Nanobody mutations against a Pseudomonas PucR helix-turn-helix protein

The target was a PucR C-terminal helix-turn-helix domain-containing protein from Pseudomonas.

Target sequence: MYDNAQDEQSWLPTNLEDARRIHRRVLGTLTDYDAQQGGQLQHTLLVFLQQNRSWQKAADRLNVHKQTLVYRIRRIEEISGRSLDPAEDVAVLWIALRAGQIARIME

Starting nanobody, numbered sequentially along the chain: QVQLVESGGGLVQTGGSLRLSCAASGRNTSNYVMGWFRQAPGKEREFVSSIGWRGGVTFYANSVKGRFTISRDNAKNTVYLQMNSLKAEDTAVYYCAAADKTAGSWYDPDAFKYWGQGTQVTVSS

The two are predicted to dock like this:
Amino acid sequence: MYDNAQDEQSWLPTNLEDARRIHRRVLGTLTDYDAQQGGQLQHTLLVFLQQNRSWQKAADRLNVHKQTLVYRIRRIEEISGRSLDPAEDVAVLWIALRAGQIARIME
Amino acid sequence: QVQLVESGGGLVQTGGSLRLSCAASGRNTSNYVMGWFRQAPGKEREFVSSIGWRGGVTFYANSVKGRFTISRDNAKNTVYLQMNSLKAEDTAVYYCAAADKTAGSWYDPDAFKYWGQGTQVTVSS
Repeated sequence: MYDNAQDEQSWLPTNLEDARRIHRRVLGTLTDYDAQQGGQLQHTLLVFLQQNRSWQKAADRLNVHKQTLVYRIRRIEEISGRSLDPAEDVAVLWIALRAGQIARIME
Repeated sequence: QVQLVESGGGLVQTGGSLRLSCAASGRNTSNYVMGWFRQAPGKEREFVSSIGWRGGVTFYANSVKGRFTISRDNAKNTVYLQMNSLKAEDTAVYYCAAADKTAGSWYDPDAFKYWGQGTQVTVSS
């Protein structure tokens, strides 16, 4: 029996500088792409992961055709250099999304 | 290990066009983000354009947007920069560079591991 009560946030950033660094390191180029193109790839990534990578549920939540979601996911994978299939890549992307949310709150 | 060789530089008049090429050789050359940077005399190296490892995503510096087009042919392991409507301000040594596909930036020179020797572009008025 192991007690992990020390800090459930030990793997999350605790200050603004670290939160920004983690987010920029993994998703900085994706964020910049969205800003430059007026796109919503980072939001699409968040929703896709929140819907447990269900294509139909994510497409419905985003109010887009499934083909549009397929194109967006391919761009997300190209820009991030990561796949949305292996647990390691998904975890890295999720942590970076959370870091970005934390940084905006802490500002 | 990746080796990059630029070509296509030269002298051109204002308003002219030039096409730069960057031949990549080495392991897994199709798995790299490719970029063009330039350095004018007395200035720091600056970002020009970059393209994703699949060729589907591109970035451009604001100063070249609309005039320059980056492309790649992964079958030939070559990246191109088509430069149109050239201005005197475009005079510089142009460098091809490669970064890992998971690099944290496609526009910060520090994110790029491999660099070519550069090719001179001179735009005369």

All structures and binding effects here were inferred by computation, not observed.

Round 1 introduced G55L and T58I into the binder's CDR2. G55 hydrogen-bonded through its backbone to target E78, while T58 had no steady contact. In silico, affinity declined relative to the parent sequence, which was kept. L55 reached target R74, R75 and E78, but binder W53 lost E78, suggesting that added bulk displaced the loop.

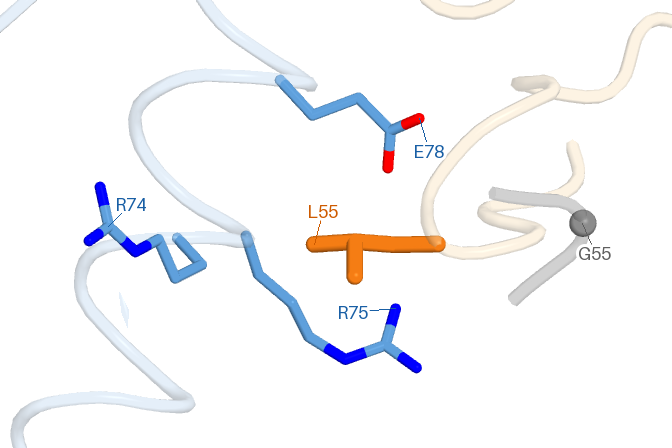
G55L near target R74, R75 and E78, with the old binder laid onto the new pose (old side chain gray, new orange, target blue). Dashes in these pictures mark polar contacts in a single prediction; the text counts only contacts that most of the models share.

Round 2 combined R54T with Y107F in CDR3. R54 formed a salt bridge with target E77 and bonded to R74 and E78; Y107 hydrogen-bonded to target R24 and D32. The pair was classed as reducing predicted affinity and was dropped. T54 held only E78, and F107, lacking a hydroxyl, merely rested against D32. Either polar loss could have been responsible.

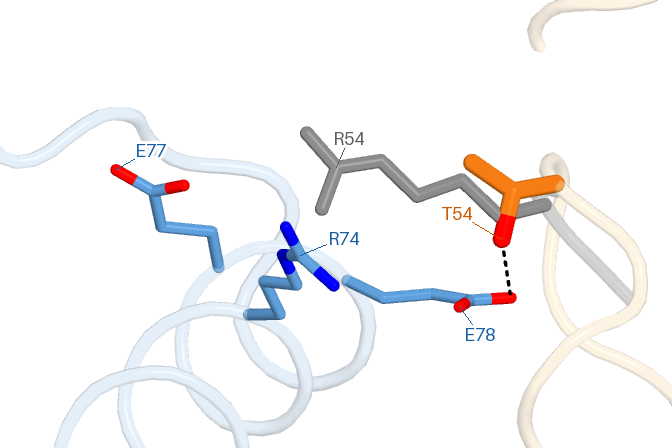
R54T with target R74, E77 and E78.

Round 3 tested T58F and K101N. T58 had no steady partner, and K101 in CDR3 lay against target G81. The predicted verdict was severe impairment, so neither stayed. F58 only grazed target Q37, the shorter N101 lost G81, and binder R54 lost its salt bridge, probably leaving both loops less well anchored.

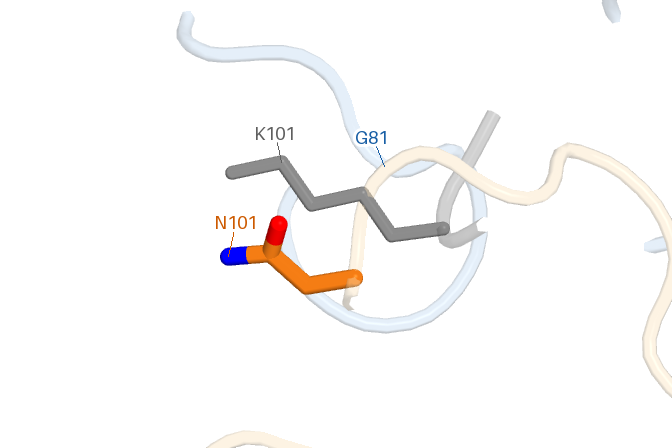
K101N with target G81.

Round 4 tried F59Y and T102A. F59 covered target T29, D32 and Y33, and T102 touched target G81 and R82. Modelled affinity fell, and the parent sequence stood. Y59 bonded to the T29 backbone but left D32, while A102 only brushed S80 and G81. The new bond apparently did not repay the lost packing.

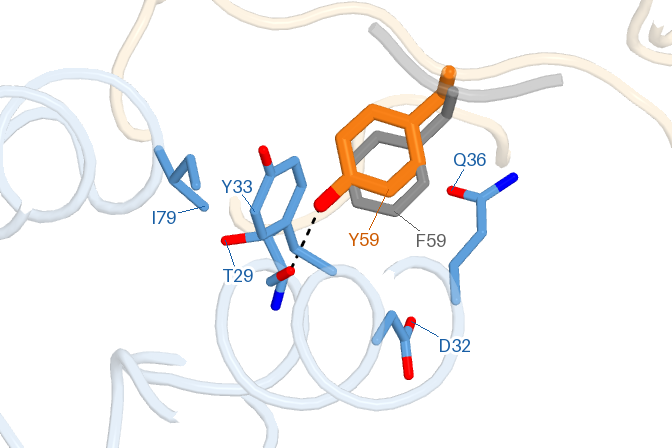
F59Y with target T29, D32, Y33, Q36 and I79.

Round 5 paired N28S in CDR1 with G104S in CDR3. N28 had no steady contact, and G104 skimmed target R24, R25 and T29. The pair was classed as enhancing predicted affinity and became the parent sequence. S104 settled against R25, plausibly giving the loop a small foothold. S28 stayed off the target, though an indirect contribution could not be excluded.

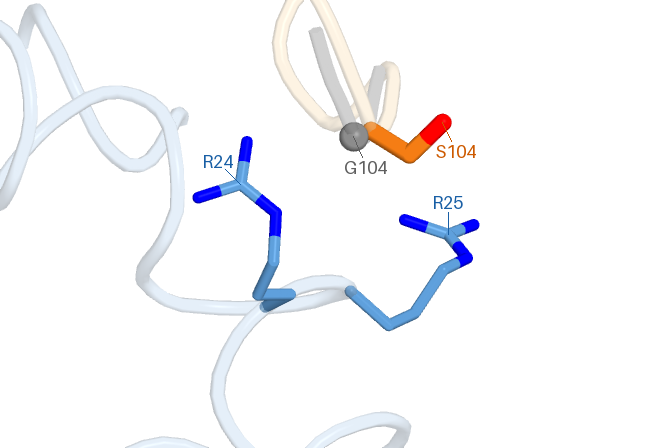
G104S with target R24 and R25.

Round 6 introduced V57L and S104R. V57 sat against target Y33, E78 and I79, and S104 against target R25. Binding was predicted to suffer greatly, and both were discarded. L57 additionally touched R75, while R104 swung toward G81 and the like-charged R82. Binder G55 and G56 lost their bonds to E78, so crowding or repulsion may have shifted the binder.

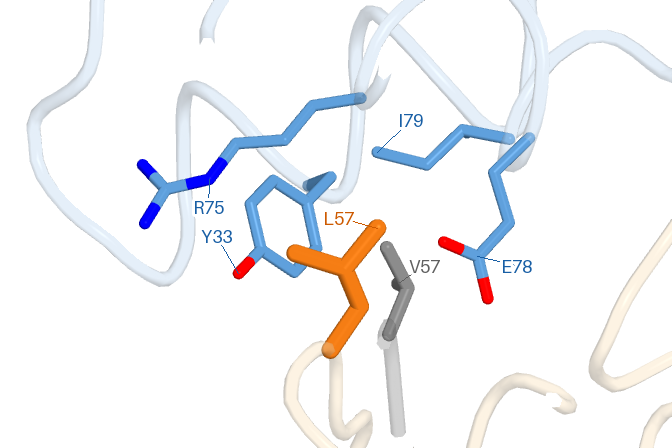
V57L with target Y33, R75, E78 and I79.

Round 7 tested S105L and Y107F. S105 lightly touched target T29, and Y107 bonded to target R24 and D32. In silico, affinity dropped far below that of the parent sequence, which remained. L105 gained contact with G28 and a backbone bond to T29, but F107 hardly reached D32. The missing hydroxyl was again a suspect.

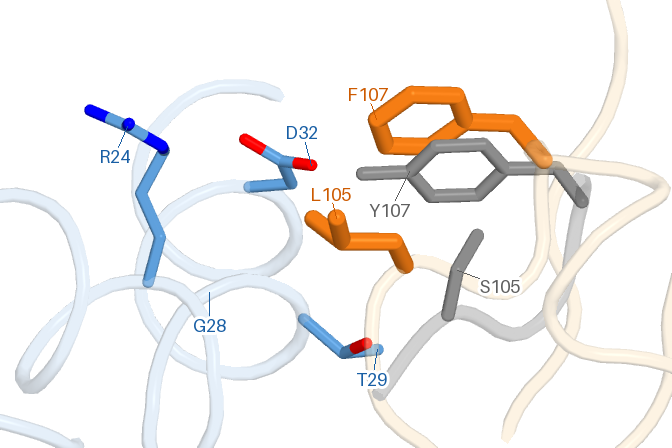
S105L and Y107F with target R24, G28, T29 and D32.

Round 8 combined W53Y and G56E. W53 lay against target E78 and bonded to its backbone, while G56 bonded to E78 through its own backbone. This variant was classed as raising predicted affinity and became the parent sequence. Y53 kept the packing without the bond, and E56 formed a salt bridge with target R74. That charge pairing likely outweighed the nearness of acidic E78, although neither mutation was tested alone.

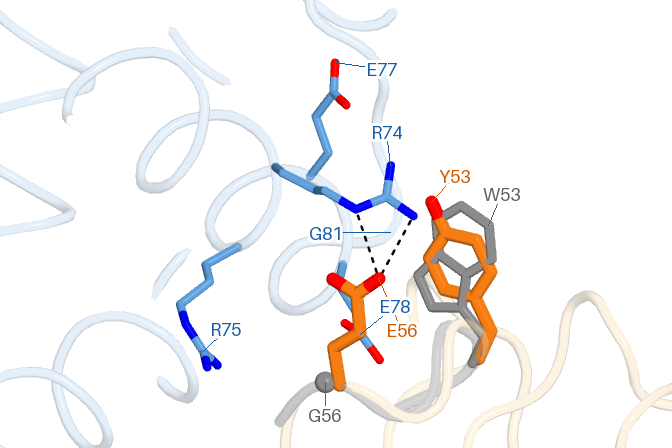
G56E and W53Y with target R74, R75, E77, E78 and G81.

Round 9 tried V33R in CDR1 and V57A. Binder V33 had no steady contact; V57 touched target Y33, R75, E78 and I79. The predicted verdict was improvement, and both entered the parent sequence. R33 reached the backbone of target I79, and A57 kept every partner but R75. Binder Y60 and W106 gained bonds to target Q36 and T29, respectively. The longer reach of R33, a closer fit around alanine, or both may have helped.

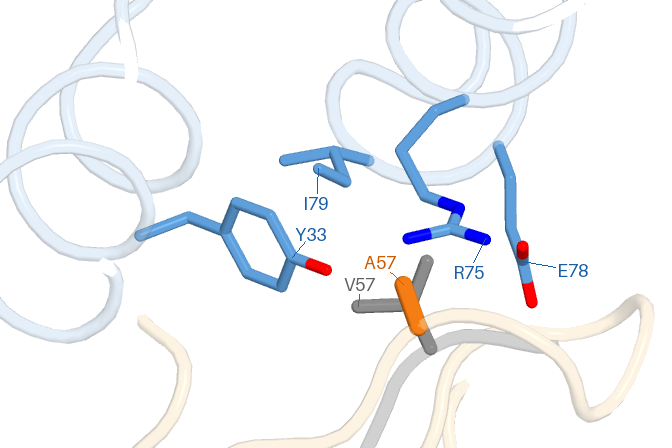
V57A with target Y33, R75, E78 and I79.

Round 10 introduced Y53L and A57E. Y53 rested on target E78, and A57 on target Y33, E78 and I79. Computed affinity declined steeply, and the pair was rejected. L53 scarcely met E78. E57 formed a salt bridge with target R75 but sat near acidic E78, and binder R54 lost R74 and E77. The new charge pairing seemed to come at the expense of established ones.

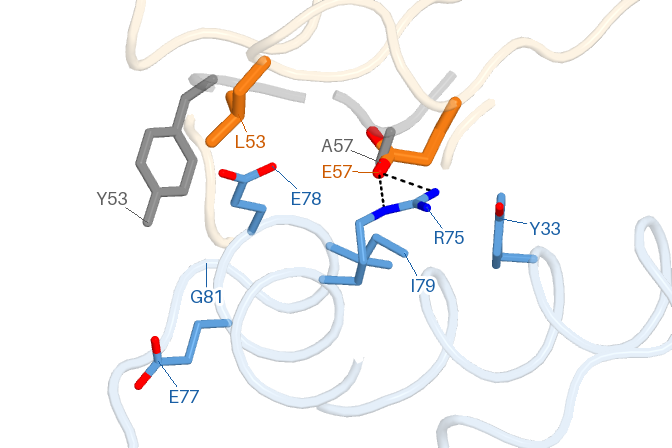
A57E and Y53L with target Y33, R75, E77, E78, I79 and G81.

Round 11 tested G52K and G55R. G52 grazed target E78, and G55 made a backbone bond to it. The pair was classed as strongly reducing predicted affinity and was dropped. The variant could not be placed reliably, so its contacts offered no explanation. Long cationic side chains may not have fitted where the glycines sat.

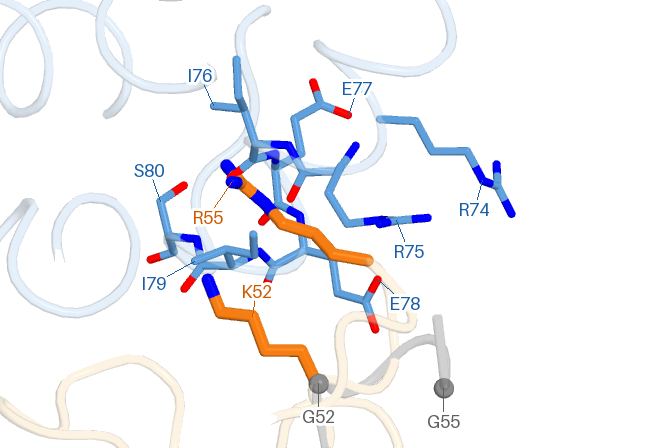
G52K and G55R, laid onto the earlier design's pose, with target R74 through S80.

Round 12 paired R54Q with T58I. R54 engaged target R74, E77 and E78, while T58 brushed target Y33, Q36 and Q37. A large impairment of binding was predicted, so the parent sequence stayed. I58 gained a backbone bond to Q36, but neutral Q54 only skimmed E78, and binder E56 lost its salt bridge. This suggested that R54 also supported its neighbors.

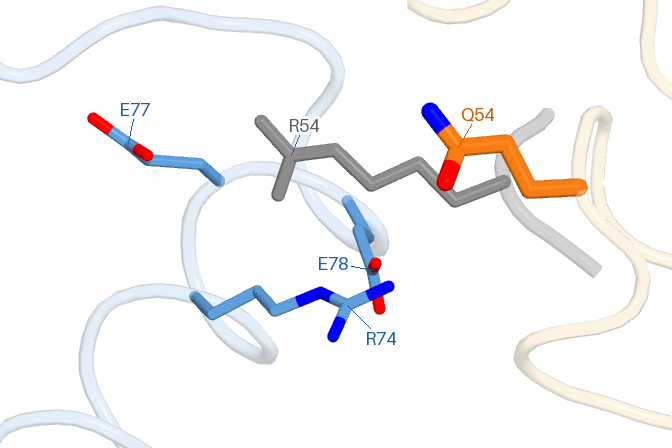
R54Q with target R74, E77 and E78.

Round 13 tried R54I and W106Y. R54 bridged to target E77 beside R74 and E78; W106 covered target T29, Y33 and I79 and bonded to the T29 backbone. In silico, affinity fell sharply, and neither was kept. I54 still touched R74 and E78 but could not form the salt bridge. Y106 bonded to the E78 and I79 backbones yet left Y33, so charge pairing and aromatic coverage were both plausible losses.

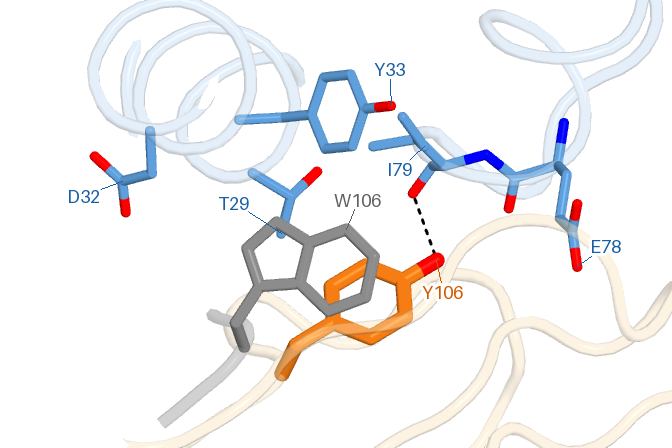
W106Y with target T29, D32, Y33, E78 and I79.

Round 14 introduced S104H and Y107W. S104 touched target R25, and Y107 bonded to target D32. The pair was classed as roughly neutral for predicted affinity, and the parent sequence was retained. H104 kept R25, and W107 kept the D32 bond, presumably through its ring NH. Position 107 thus seemed to need a hydrogen-bond donor more than tyrosine itself.

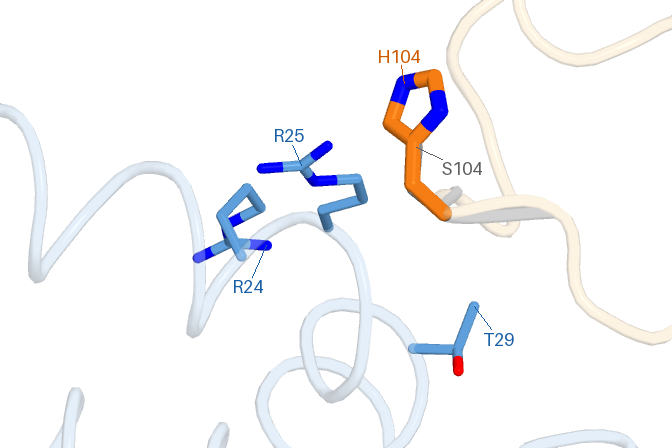
S104H with target R24, R25 and T29.

Round 15 combined G52N and R54N. G52 lightly contacted target E78, and R54 held target R74, E77 and E78. The predicted verdict was heavy impairment, and both were discarded. N52 bonded to the E78 backbone, but N54 touched only E78, and binder A57 lost E78 and I79. An extra neutral bond apparently could not replace arginine's reach and charge.

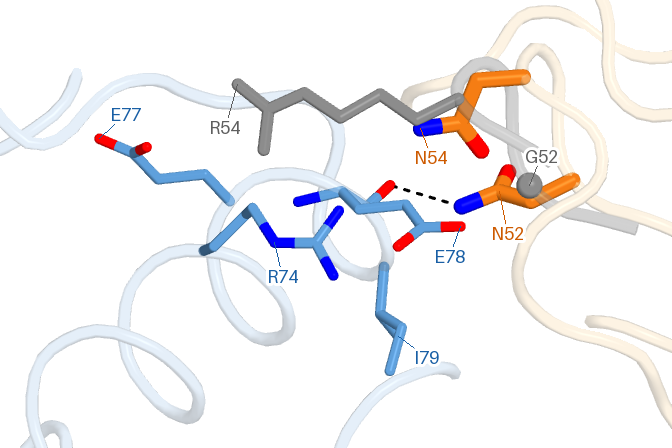
R54N and G52N with target R74, E77, E78 and I79.

Round 16 tested T102P and S104G. T102 lay against target G81 and R82, and S104 against target R25. Modelled affinity was far below that of the parent sequence, which stood. P102 kept only G81, G104 lost R25, and binder R33 lost its bond to I79. Rigid proline and flexible glycine may together have reshaped CDR3.

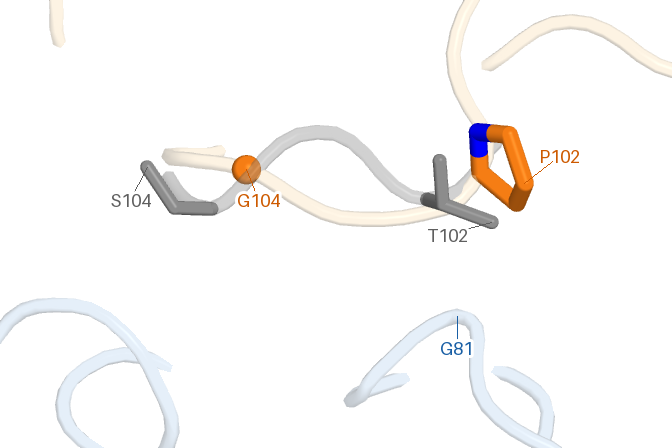
T102P and S104G with target G81, the old binder laid onto the new pose.

Round 17 paired K101H with W106I. K101 touched target G81, and W106 spanned target T29, Y33 and I79. The variant was classed as greatly reducing predicted affinity and was set aside. H101 added a bond to the G81 backbone, but I106 touched only T29, probably being too small to cover tryptophan's patch.

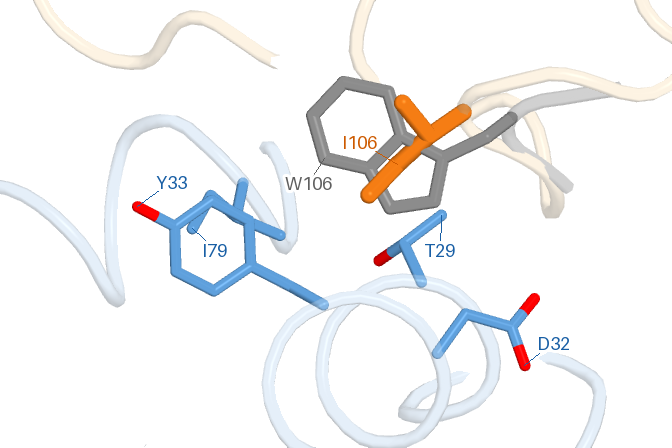
W106I with target T29, D32, Y33 and I79.

Round 18 tried Y53L and F59S. Y53 rested on target E78, and F59 on target D32, Y33 and Q36. Binding was predicted to be badly impaired, and neither was adopted. No dependable binding geometry emerged, leaving the cause uncertain, though removing both rings plausibly cost too much packing.

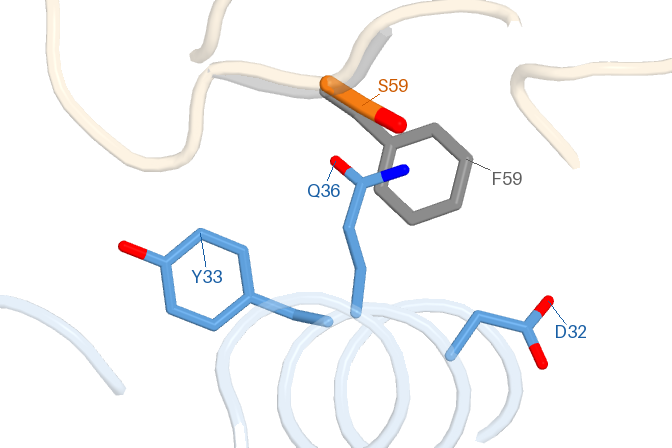
F59S, laid onto the earlier design's pose, with target D32, Y33 and Q36.

Round 19 introduced G55S and Y107F. G55 bonded to target E78, and Y107 to target D32. In silico, affinity declined greatly, and the pair was dropped. S55 kept its backbone bond, but F107 could only lean against D32, and binder W106 lost target Y33 and its bond to T29. The absent donor was again a likely cause, though serine may have contributed.

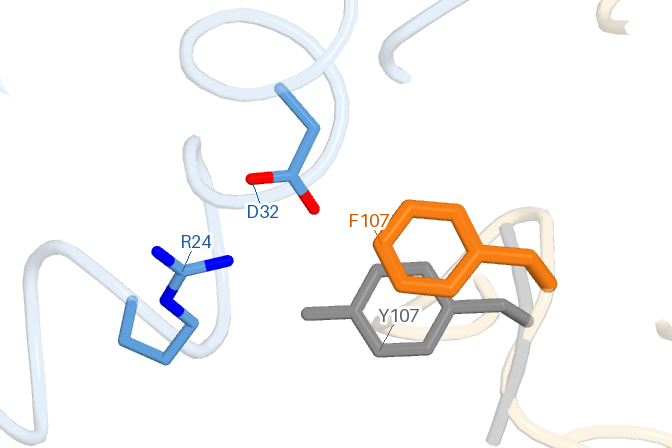
Y107F with target R24 and D32.

The best design came from round 9 and carried N28S, V33R, W53Y, G56E, V57A and G104S. It had a confidently modelled interface and was predicted to bind far better than the starting nanobody.

Final sequence: QVQLVESGGGLVQTGGSLRLSCAASGRSTSNYRMGWFRQAPGKEREFVSSIGYRGEATFYANSVKGRFTISRDNAKNTVYLQMNSLKAEDTAVYYCAAADKTASSWYDPDAFKYWGQGTQVTVSS

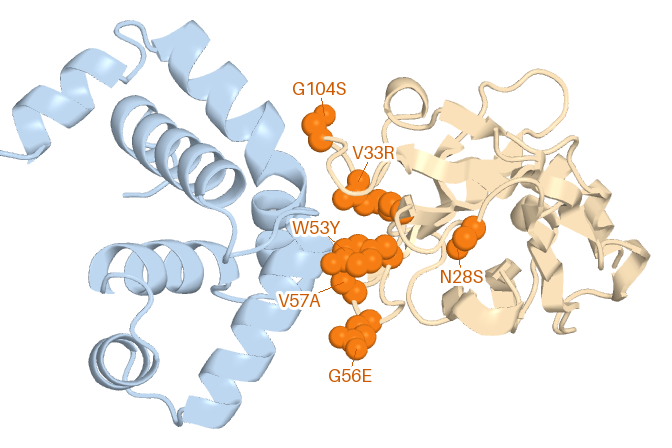
The final complex, with the target pale blue, the binder pale orange and side chains that differ from the start as orange spheres.

Because mutations came in pairs, preferences at single positions remained inferences. Along the target helix from R74 to I79, the predictions favored complementary charges in CDR2: binder R54 for target E77 and binder E56 for target R74. They also favored backbone bonds to E78, with glycines at binder 52 and 55, an aromatic ring at 53 and a small residue at 57. Binder R33 supplied a long donor to the I79 backbone.

Around target T29, D32 and Y33, the predictions favored binder F59 and W106 for broad packing, and a donor such as tyrosine or tryptophan at 107 for D32. Serine or histidine at binder 104 suited target R25, while K101 and T102 covered the target's G81–R82 loop. The predictions disfavored variants that replaced R54, enlarged positions 52 or 55, put leucine or glutamate at 57, added hydrophobic bulk at 58, shrank W106, removed the rings at 53 and 59, or stripped the donor from 107.